Client: What stands out at this site is an arginine on the target, with acidic side chains from the binder gathered around it. The target is a DnaB-like helicase N-terminal domain-containing protein from unclassified Novosphingobium, and the binder is a 65-residue minibinder. These are the two chains.
Target sequence: MSEAPSSMLGNIEAEAALLGTLLMDNGAIEAAADRLTGPDFIEPLHGRIFEAITRESALGRSVSPITIKPHFTDDPAMQALGGTAYLMRLASDGHTLIA
Starting binder: SLEEIEEEMIREFNAAKTAEERIDVYAEYSIERWEYNGGEGDEEERERRRRRRRRLRRRRRRRRR

This is the structural model for those sequences.
Amino acid sequence: MSEAPSSMLGNIEAEAALLGTLLMDNGAIEAAADRLTGPDFIEPLHGRIFEAITRESALGRSVSPITIKPHFTDDPAMQALGGTAYLMRLASDGHTLIA
Amino acid sequence: SLEEIEEEMIREFNAAKTAEERIDVYAEYSIERWEYNGGEGDEEERERRRRRRRRLRRRRRRRRR
């Protein structure tokens, strides 16, 4: 008996929306860094994106799809997903929240 | 089951009104999933996760409706 794909896609979509939220609302990054770590993410690429977000924020830099993009220019997993378009898609998935 | 844990997380995630609430919902889910899967890591890592879990549960229970 196989697991329902929608259940697995649900948690991956929540991860994407959460990362998108952080890319759009830098004020929330401290709270996220205090409560989550990269290994908490099911998708390993999402974990690496989260770590890049927290690292840039700790350096006092603004975080957005534009500023995070250079960290993943040569990342094979990101390239397989369409490169920088994936970061913009993450921000779009964060749109499912009304703040 | 993992499916029930995921379904509850999705319900709470969709109901969340702020970024911080979203973070807390997913953070609690990641800890519950980690515990359901046997709680991997050395003793110091496990202790840190348990402390974080207690803090999250205490804060979130006081804000639930």
Which residue is that arginine, and what surrounds it?

Consultant: It is the target's R35. In the starting design, E20 and D24 on binder helix 2 both form salt bridges with it, while I23 and A27 pack against it. Binder R59, on helix 3, sits close by with the same charge, which is unfavorable. Elsewhere, F13 on helix 1 packs on target A14, A17 and L18, Y26 on helix 2 covers A14, E15 and L18, and R33 on helix 2 reaches the backbone of target D40. Both the structures and the binding effects discussed here come from computation, not from experiment.

Client: The first candidate carries M9I on helix 1 and E20F on helix 2. How does it compare with the starting design?

Consultant: It underperforms in silico, so the starting design remains the current lead. M9 packs on target N11 and A14, but I9 has no steady contact. E20 gives up its salt bridge with R35, and F20 packs on target A28 and A31 instead. An aromatic ring cannot replace a negative charge beside an arginine, which probably contributes, though the two mutations are not separated.

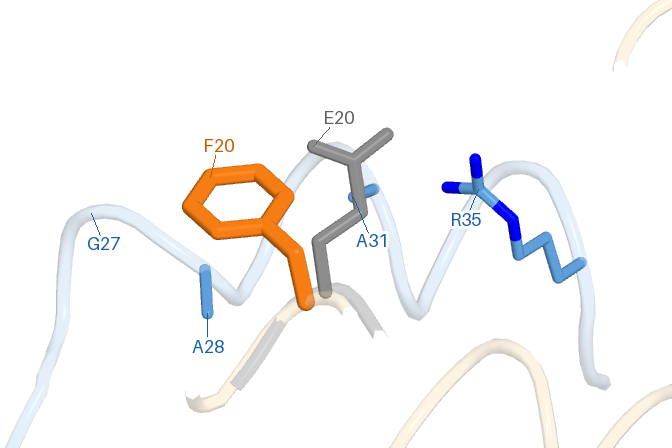
E20F, with the old side chain in gray, the new one in orange and the target's G27, A28, A31 and R35 in blue. Here and below, any dashes link polar atoms that lie close in one sampled model; the text goes by what most predictions agree on, which may be fewer bonds.

Client: Next come K17I, in the loop before helix 2, and Y26H, on helix 2.

Consultant: Predicted affinity drops sharply, and neither mutation is kept. K17 has no steady target contact to lose. Y26 packs on target A14, E15 and L18 and hydrogen-bonds to E15. With both changes in place, the model no longer settles on a reliable placement for the binder, so the new contacts can't be read. Histidine is smaller and more polar than tyrosine, which may suit this partly greasy patch less well, but K17I could also be involved.

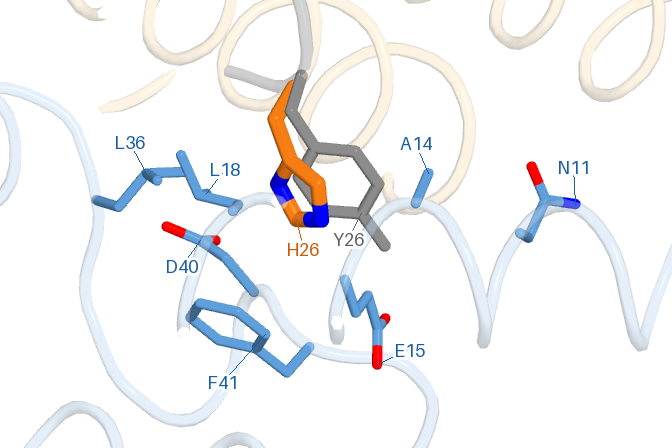
Y26H, shown with the target's N11, A14, E15, L18, L36, D40 and F41.

Client: What about E6T on helix 1 together with E20Q on helix 2?

Consultant: This candidate ranks level with the current lead, which stays unchanged. T6 still packs on target N11, as E6 does. Q20 has no charge, so the salt bridge with R35 is gone and only a marginal contact remains. Two contacts appear elsewhere: N14 hydrogen-bonds to the backbone of target I98, and binder R55 forms a salt bridge with target D34. These may offset the loss.

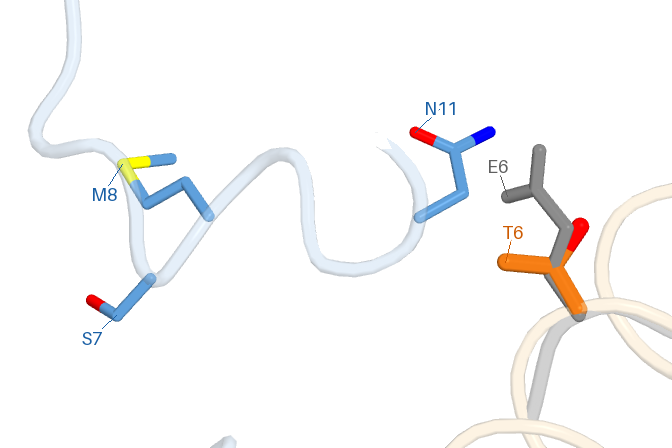
E6T, shown with the target's S7, M8 and N11.

Client: The next pair is R22M on helix 2 and R52L on helix 3.

Consultant: The modelled interface improves by a wide margin, and both mutations carry forward into a new current lead. R22 makes one hydrogen bond, to target T21. M22 instead packs on A17, L18, T21 and I98, a mostly nonpolar surface where an uncharged, flexible side chain plausibly fits better. L52 still packs on R35, now without a matching positive charge. S30 also gains a hydrogen bond to target D40, and binder R55 a salt bridge with D34, although R55 sits near the like-charged R35. How much each mutation contributes is unknown.

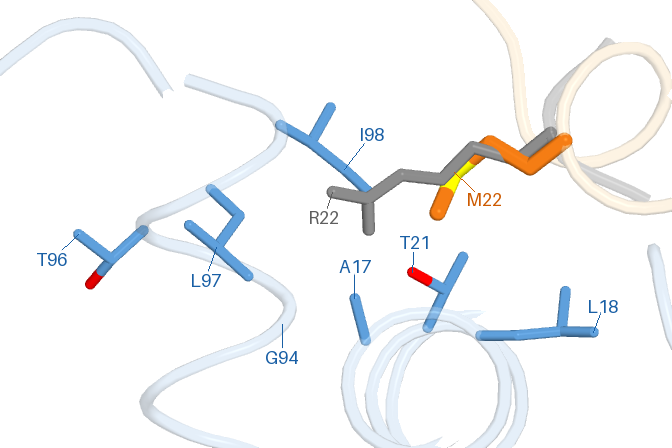
R22M, shown with the target's A17, L18, T21, G94, T96, L97 and I98.

Client: On that lead, what do T18S, in the loop, and W34H, on helix 2, do?

Consultant: The pair ranks lower than the current lead, so it is dropped. Neither position has a steady target contact, before or after the change. What disappears is a salt bridge between binder R49, on helix 3, and target D40. That loss may account for part of the drop, but the contacts don't show how either mutation causes it.

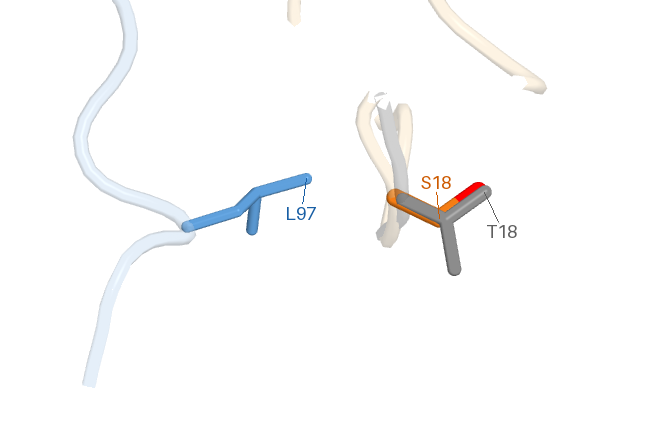
T18S, shown with the target's L97.

Client: Then I10N on helix 1 and R59D on helix 3. The second reverses a charge near R35.

Consultant: Predicted affinity is far lower, and the lead stands. I10 packs on target M8 and G10, while N10 only grazes G10, as might be expected when a polar side chain replaces a greasy one. R59 is a like charge near R35, but D59 makes no steady contact, so the reversal brings no salt bridge. Y26 picks up packing on target L36, and S30 loses its hydrogen bond to D40.

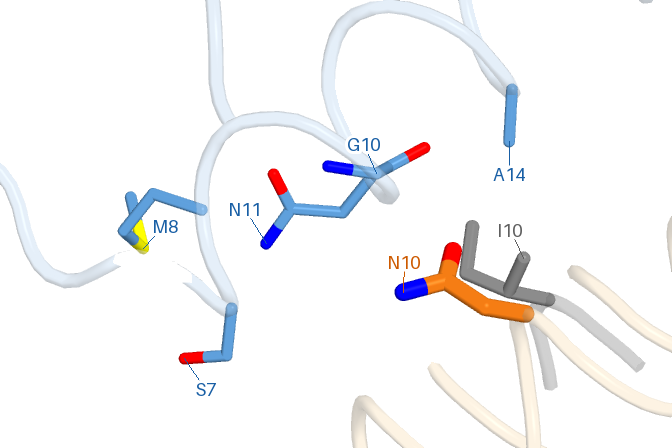
I10N, shown with the target's S7, M8, G10, N11 and A14.

Client: Now A19P, at the start of helix 2, with S30A further along the same helix.

Consultant: This candidate outperforms the current lead in silico and replaces it, so both mutations are kept. A19 is only marginally in contact with target T21, D25 and A28, whereas P19 packs firmly on T21. A30 still packs on target D40 but can't make the hydrogen bond that S30 makes. The larger nonpolar surface at position 19 may outweigh that lost bond, though the pair is never split.

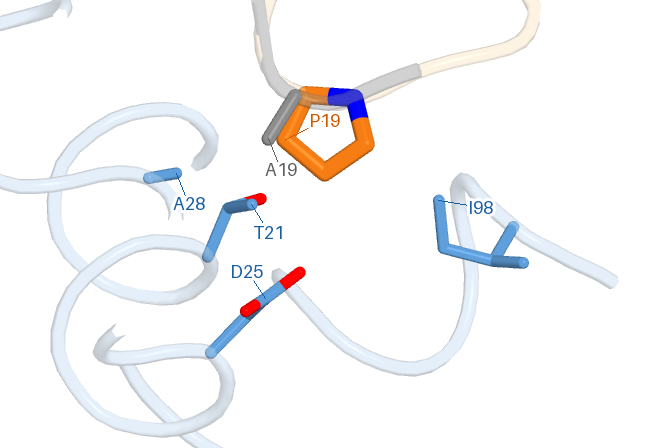
A19P, shown with the target's T21, D25, A28 and I98.

Client: How does I10V on helix 1 fare alongside W34H on helix 2?

Consultant: It ranks lower, and the lead keeps I10 and W34. The valine itself looks harmless: I10 packs on target G10, and V10 packs on both M8 and G10. H34, like W34, has no steady target contact. Once again the salt bridge between binder R49 and target D40 is missing, as in the earlier candidate with W34H.

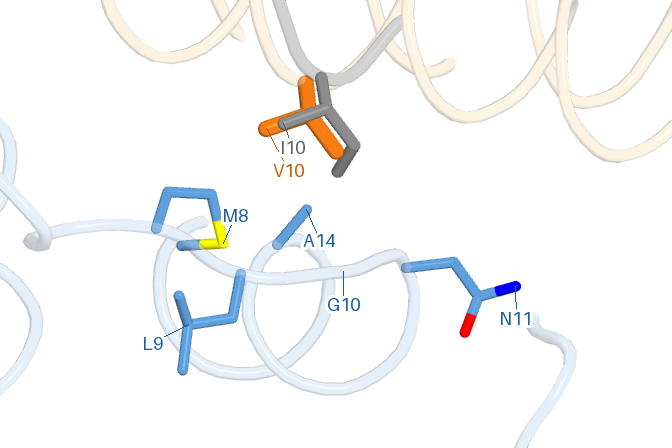
I10V, shown with the target's M8, L9, G10, N11 and A14.

Client: And W34H with N14T, which is near the end of helix 1?

Consultant: Predicted affinity decreases, so the lead doesn't change. N14 makes only a fleeting contact with target S7, and T14 an equally weak one with L9, so little is traded there. The R49 salt bridge with target D40 goes missing here too. W34H is the mutation common to all the candidates that lose it, which makes W34H the likelier source of the trouble.

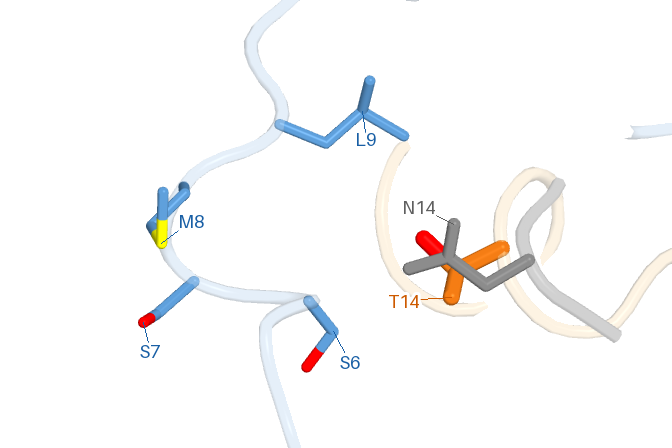
N14T, shown with the target's S6, S7, M8 and L9.

Client: What if I10V and N14T are combined, leaving W34 alone?

Consultant: The result is on a par with the current lead, which is retained. V10 packs on target L9 and G10, and T14 stays at the margin near L9. Valine is slightly smaller than isoleucine but just as nonpolar, so it seems an acceptable substitute. Since both changes are tolerated together, suspicion falls more firmly on W34H in the two preceding candidates.

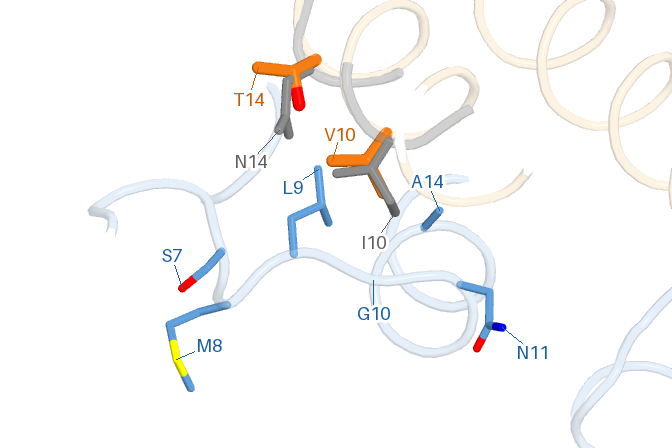
I10V and N14T, shown with the target's S7, M8, L9, G10, N11 and A14.

Client: Next is P19L on helix 2, paired with L56I on helix 3.

Consultant: The modelled interface deteriorates, and P19 and L56 stay. L19 actually touches more of the target than P19 does, packing on T21, D25 and A28. But M22 loses its packing on A17, L18 and T21. The bulkier leucine may be disturbing its neighbor. L56 is barely in contact with R35, and I56 has no steady contact, while E20 gains packing on R35.

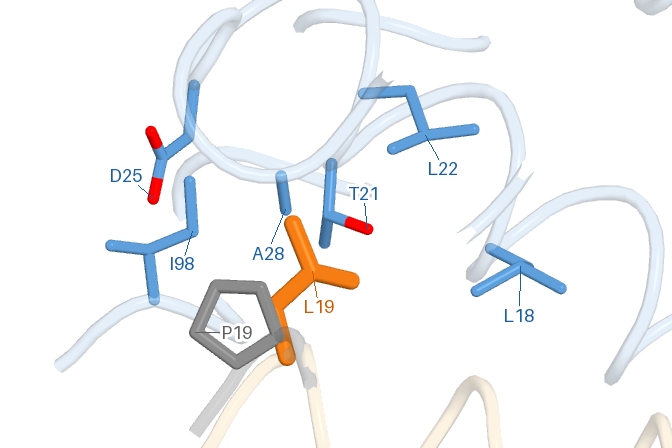
P19L, shown with the target's L18, T21, L22, D25, A28 and I98.

Client: E6K on helix 1 is tried with W34H.

Consultant: This one underperforms in silico, and the lead is unchanged. E6 packs on target N11 and hydrogen-bonds to its backbone. K6 keeps the packing but loses that bond. The salt bridge between binder R49 and target D40 is absent again, as in every candidate with W34H, so the penalty can't be assigned to the lysine.

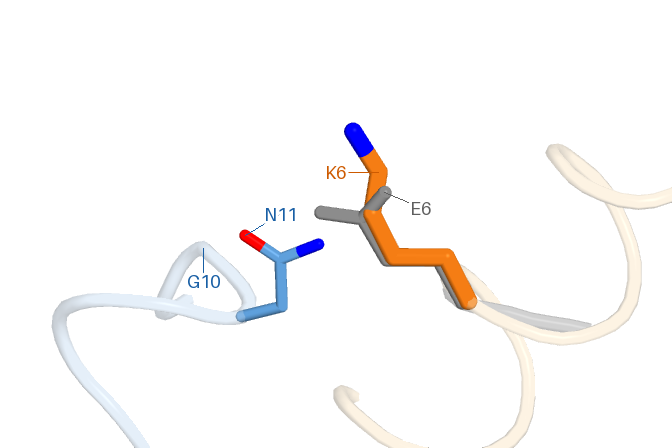
E6K, shown with the target's G10 and N11.

Client: What happens with R33L on helix 2 and L52T on helix 3?

Consultant: Predicted affinity falls steeply, and both mutations are rejected. L33 still packs on target I42, but an aliphatic side chain can't replace R33's hydrogen bond to the backbone of D40. T52 loses the packing that L52 has on R35. Packing of I23 on target A28 and the salt bridge between binder R55 and target D34 vanish as well. The two mutations may share the blame.

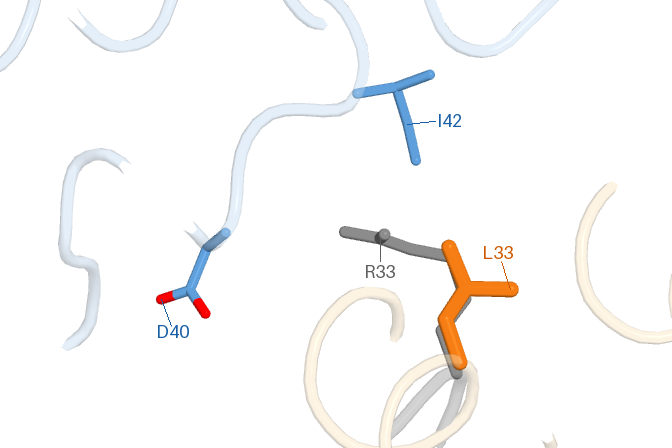
R33L, shown with the target's D40 and I42.

Client: The following candidate has E20Q and M22R, both on helix 2. The second restores the starting residue.

Consultant: It ranks far lower than the current lead, which keeps E20 and M22. Q20 loses the salt bridge with R35 and keeps only a slight contact with target A31. R22 hydrogen-bonds to T21 and to the backbone of G94, but gives up M22's packing on A17, L18 and T21. New contacts from F13 to target I98, and from N14 to L97 and the I98 backbone, don't rescue it. Trading nonpolar packing for a charged side chain probably hurts, although E20Q changes at the same time.

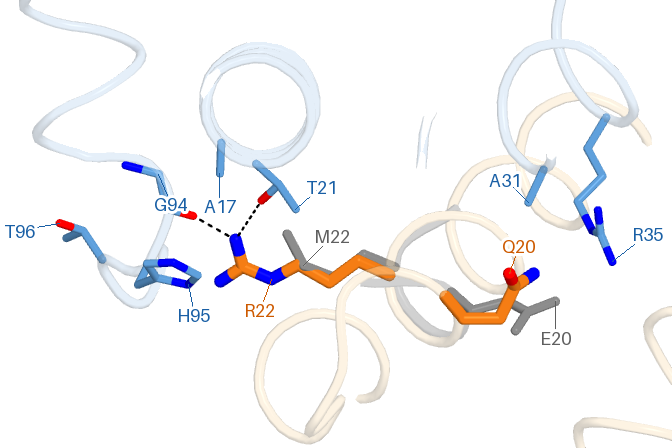
M22R and E20Q, shown with the target's A17, T21, A31, R35, G94, H95 and T96.

Client: Y26K on helix 2 and L52Y on helix 3 both bring in side chains with polar groups. How do they do?

Consultant: Predicted affinity is much lower, so neither is adopted, even though both new residues make plenty of contacts. K26 forms a salt bridge with target E15, packs on E15, L18, L36 and F41, and hydrogen-bonds to the D40 backbone. Y52 packs on D34, R35 and L36 and hydrogen-bonds to the L36 backbone. Against that, contact between Y26 and target A14 is lost, as are Y29's contacts with N11 and E6's bond to the N11 backbone. The gains and losses alone don't explain so large a drop.

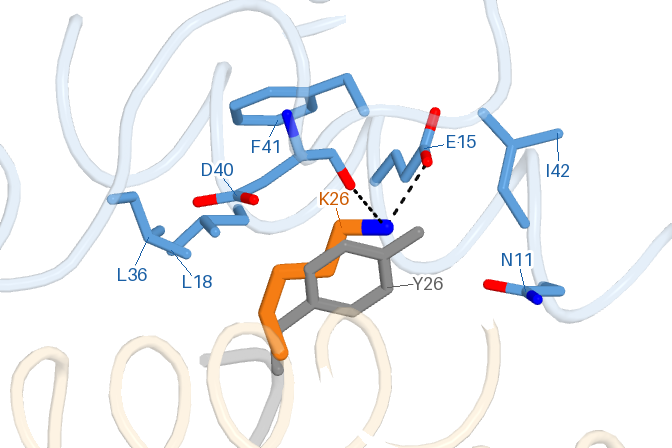
Y26K, shown with the target's N11, E15, L18, L36, D40, F41 and I42.

Client: Now K17V in the loop and E20V on helix 2.

Consultant: The candidate ranks lower, and the lead holds. Position 17 has no steady target contact with either residue. E20 packs on target A31 and pairs with R35, while V20 only brushes both. Valine has no charge to offer the arginine, a likely part of the cost. M22 also loses its packing on target L18.

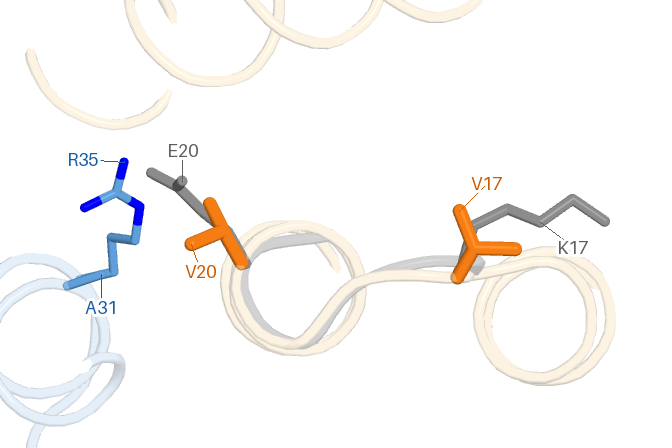
E20V and K17V, shown with the target's A31 and R35.

Client: How about M22F on helix 2 with L56N on helix 3?

Consultant: The modelled interface deteriorates badly, and M22 stays in the lead. F22 packs on target T21 and L97 but no longer on A17 or L18. The rigid, bulky ring may fit this patch less well than methionine. N56 loses L56's already weak contact with R35. P19 gains packing on D25 and I98, while binder E45 ends up near the like-charged target D40.

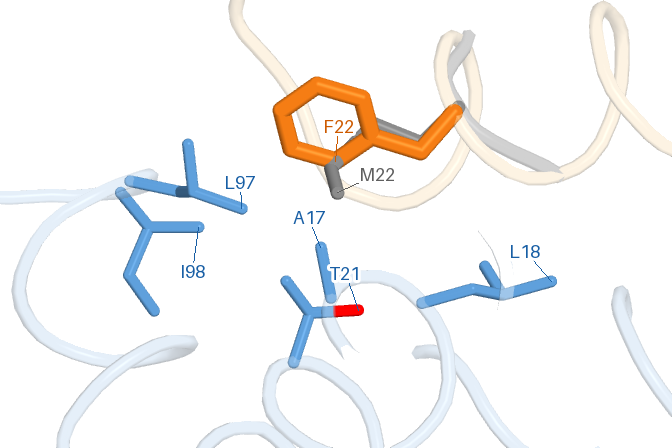
M22F, shown with the target's A17, L18, T21, L97 and I98.

Client: Next, F13W on helix 1 and R55K on helix 3.

Consultant: Predicted affinity is lower, and the lead remains as it is. W13 keeps F13's packing on target A14, A17 and L18 and adds L9. K55 keeps both the salt bridge with D34 and the like charge near R35. The losses are elsewhere: I10 no longer packs on G10, nor M22 on A17 and T21, though I23 gains L18. Tryptophan's extra bulk may push neighbors aside.

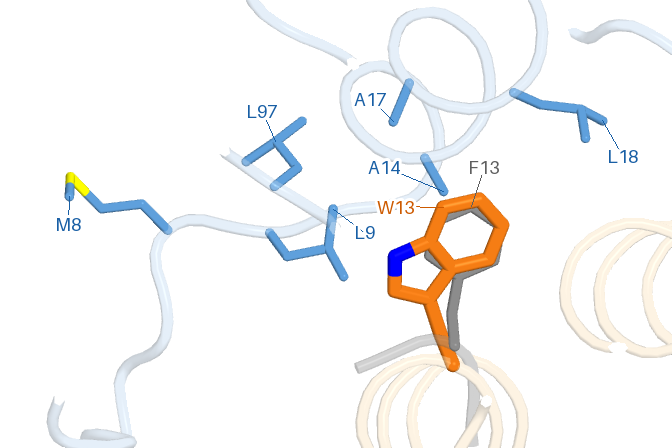
F13W, shown with the target's M8, L9, A14, A17, L18 and L97.

Client: And E20W with A27L, both on helix 2?

Consultant: This candidate falls far below the current lead in silico, and neither mutation is carried forward. W20 loses the salt bridge with R35 and barely meets target A31. L27 packs on R35 and L36, just as A27 does. Binder R48 gains a hydrogen bond to the R35 backbone. Losing the negative charge at position 20 is a plausible factor, but A27L can't be cleared.

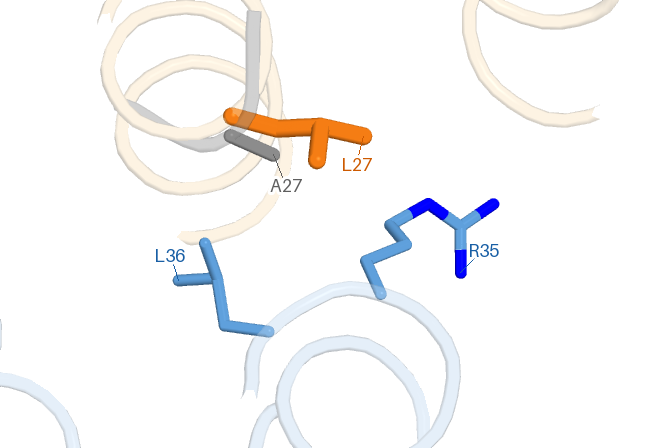
A27L, shown with the target's R35 and L36.

Client: Which design finishes as the overall best?

Consultant: The one that combines R22M, R52L, A19P and S30A. Its predicted affinity is far higher than that of the starting design.
Best design: SLEEIEEEMIREFNAAKTPEEMIDVYAEYAIERWEYNGGEGDEEERERRRRLRRRLRRRRRRRRR

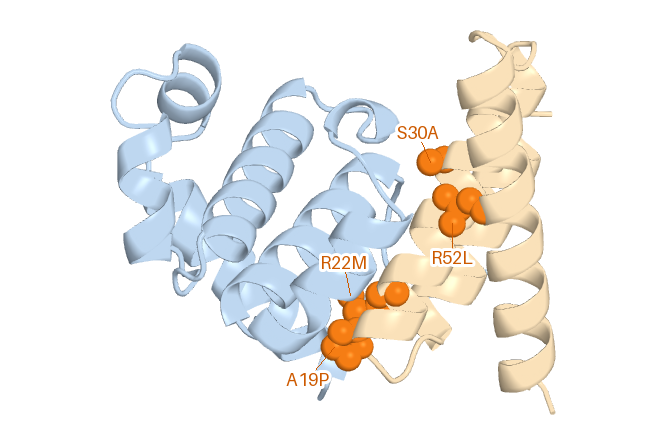
The whole final complex, with the target in pale blue, the binder in pale orange and the side chains that differ from the start as orange spheres.

Client: What does this target want from a binder, then?

Consultant: The predictions favor nonpolar side chains over the target's helical surface. At position 22, methionine covers A17, L18 and T21; the candidates with arginine or phenylalanine there rank far lower, each with a second mutation. F13 and Y26 cover neighboring ground, and no replacement tried at either helps. Position 10 accepts isoleucine or valine, while asparagine appears in a much weaker candidate. At position 19, compact proline is favored over leucine.

Around R35, the predictions favor an acid at position 20, beside D24. Phenylalanine, valine and tryptophan there all come with losses. Glutamine is level in one pairing and far worse in another, so the charge may not be the whole story. L52 suits the arginine's flank, and its threonine and tyrosine replacements both appear in much weaker candidates.

Near D40, it seems best to keep R33 and R49. W34 is also worth leaving alone: every candidate with W34H ranks lower and loses R49's salt bridge, for reasons the contacts don't reveal.

The main things to avoid are polar groups in the greasy patch, lost charge pairing at R35, and extra bulk that unsettles M22. More contacts at a mutated position don't guarantee a better prediction, as P19L and Y26K show. Most mutations are tested in pairs, so these remain leanings until each is tried alone and binding is measured.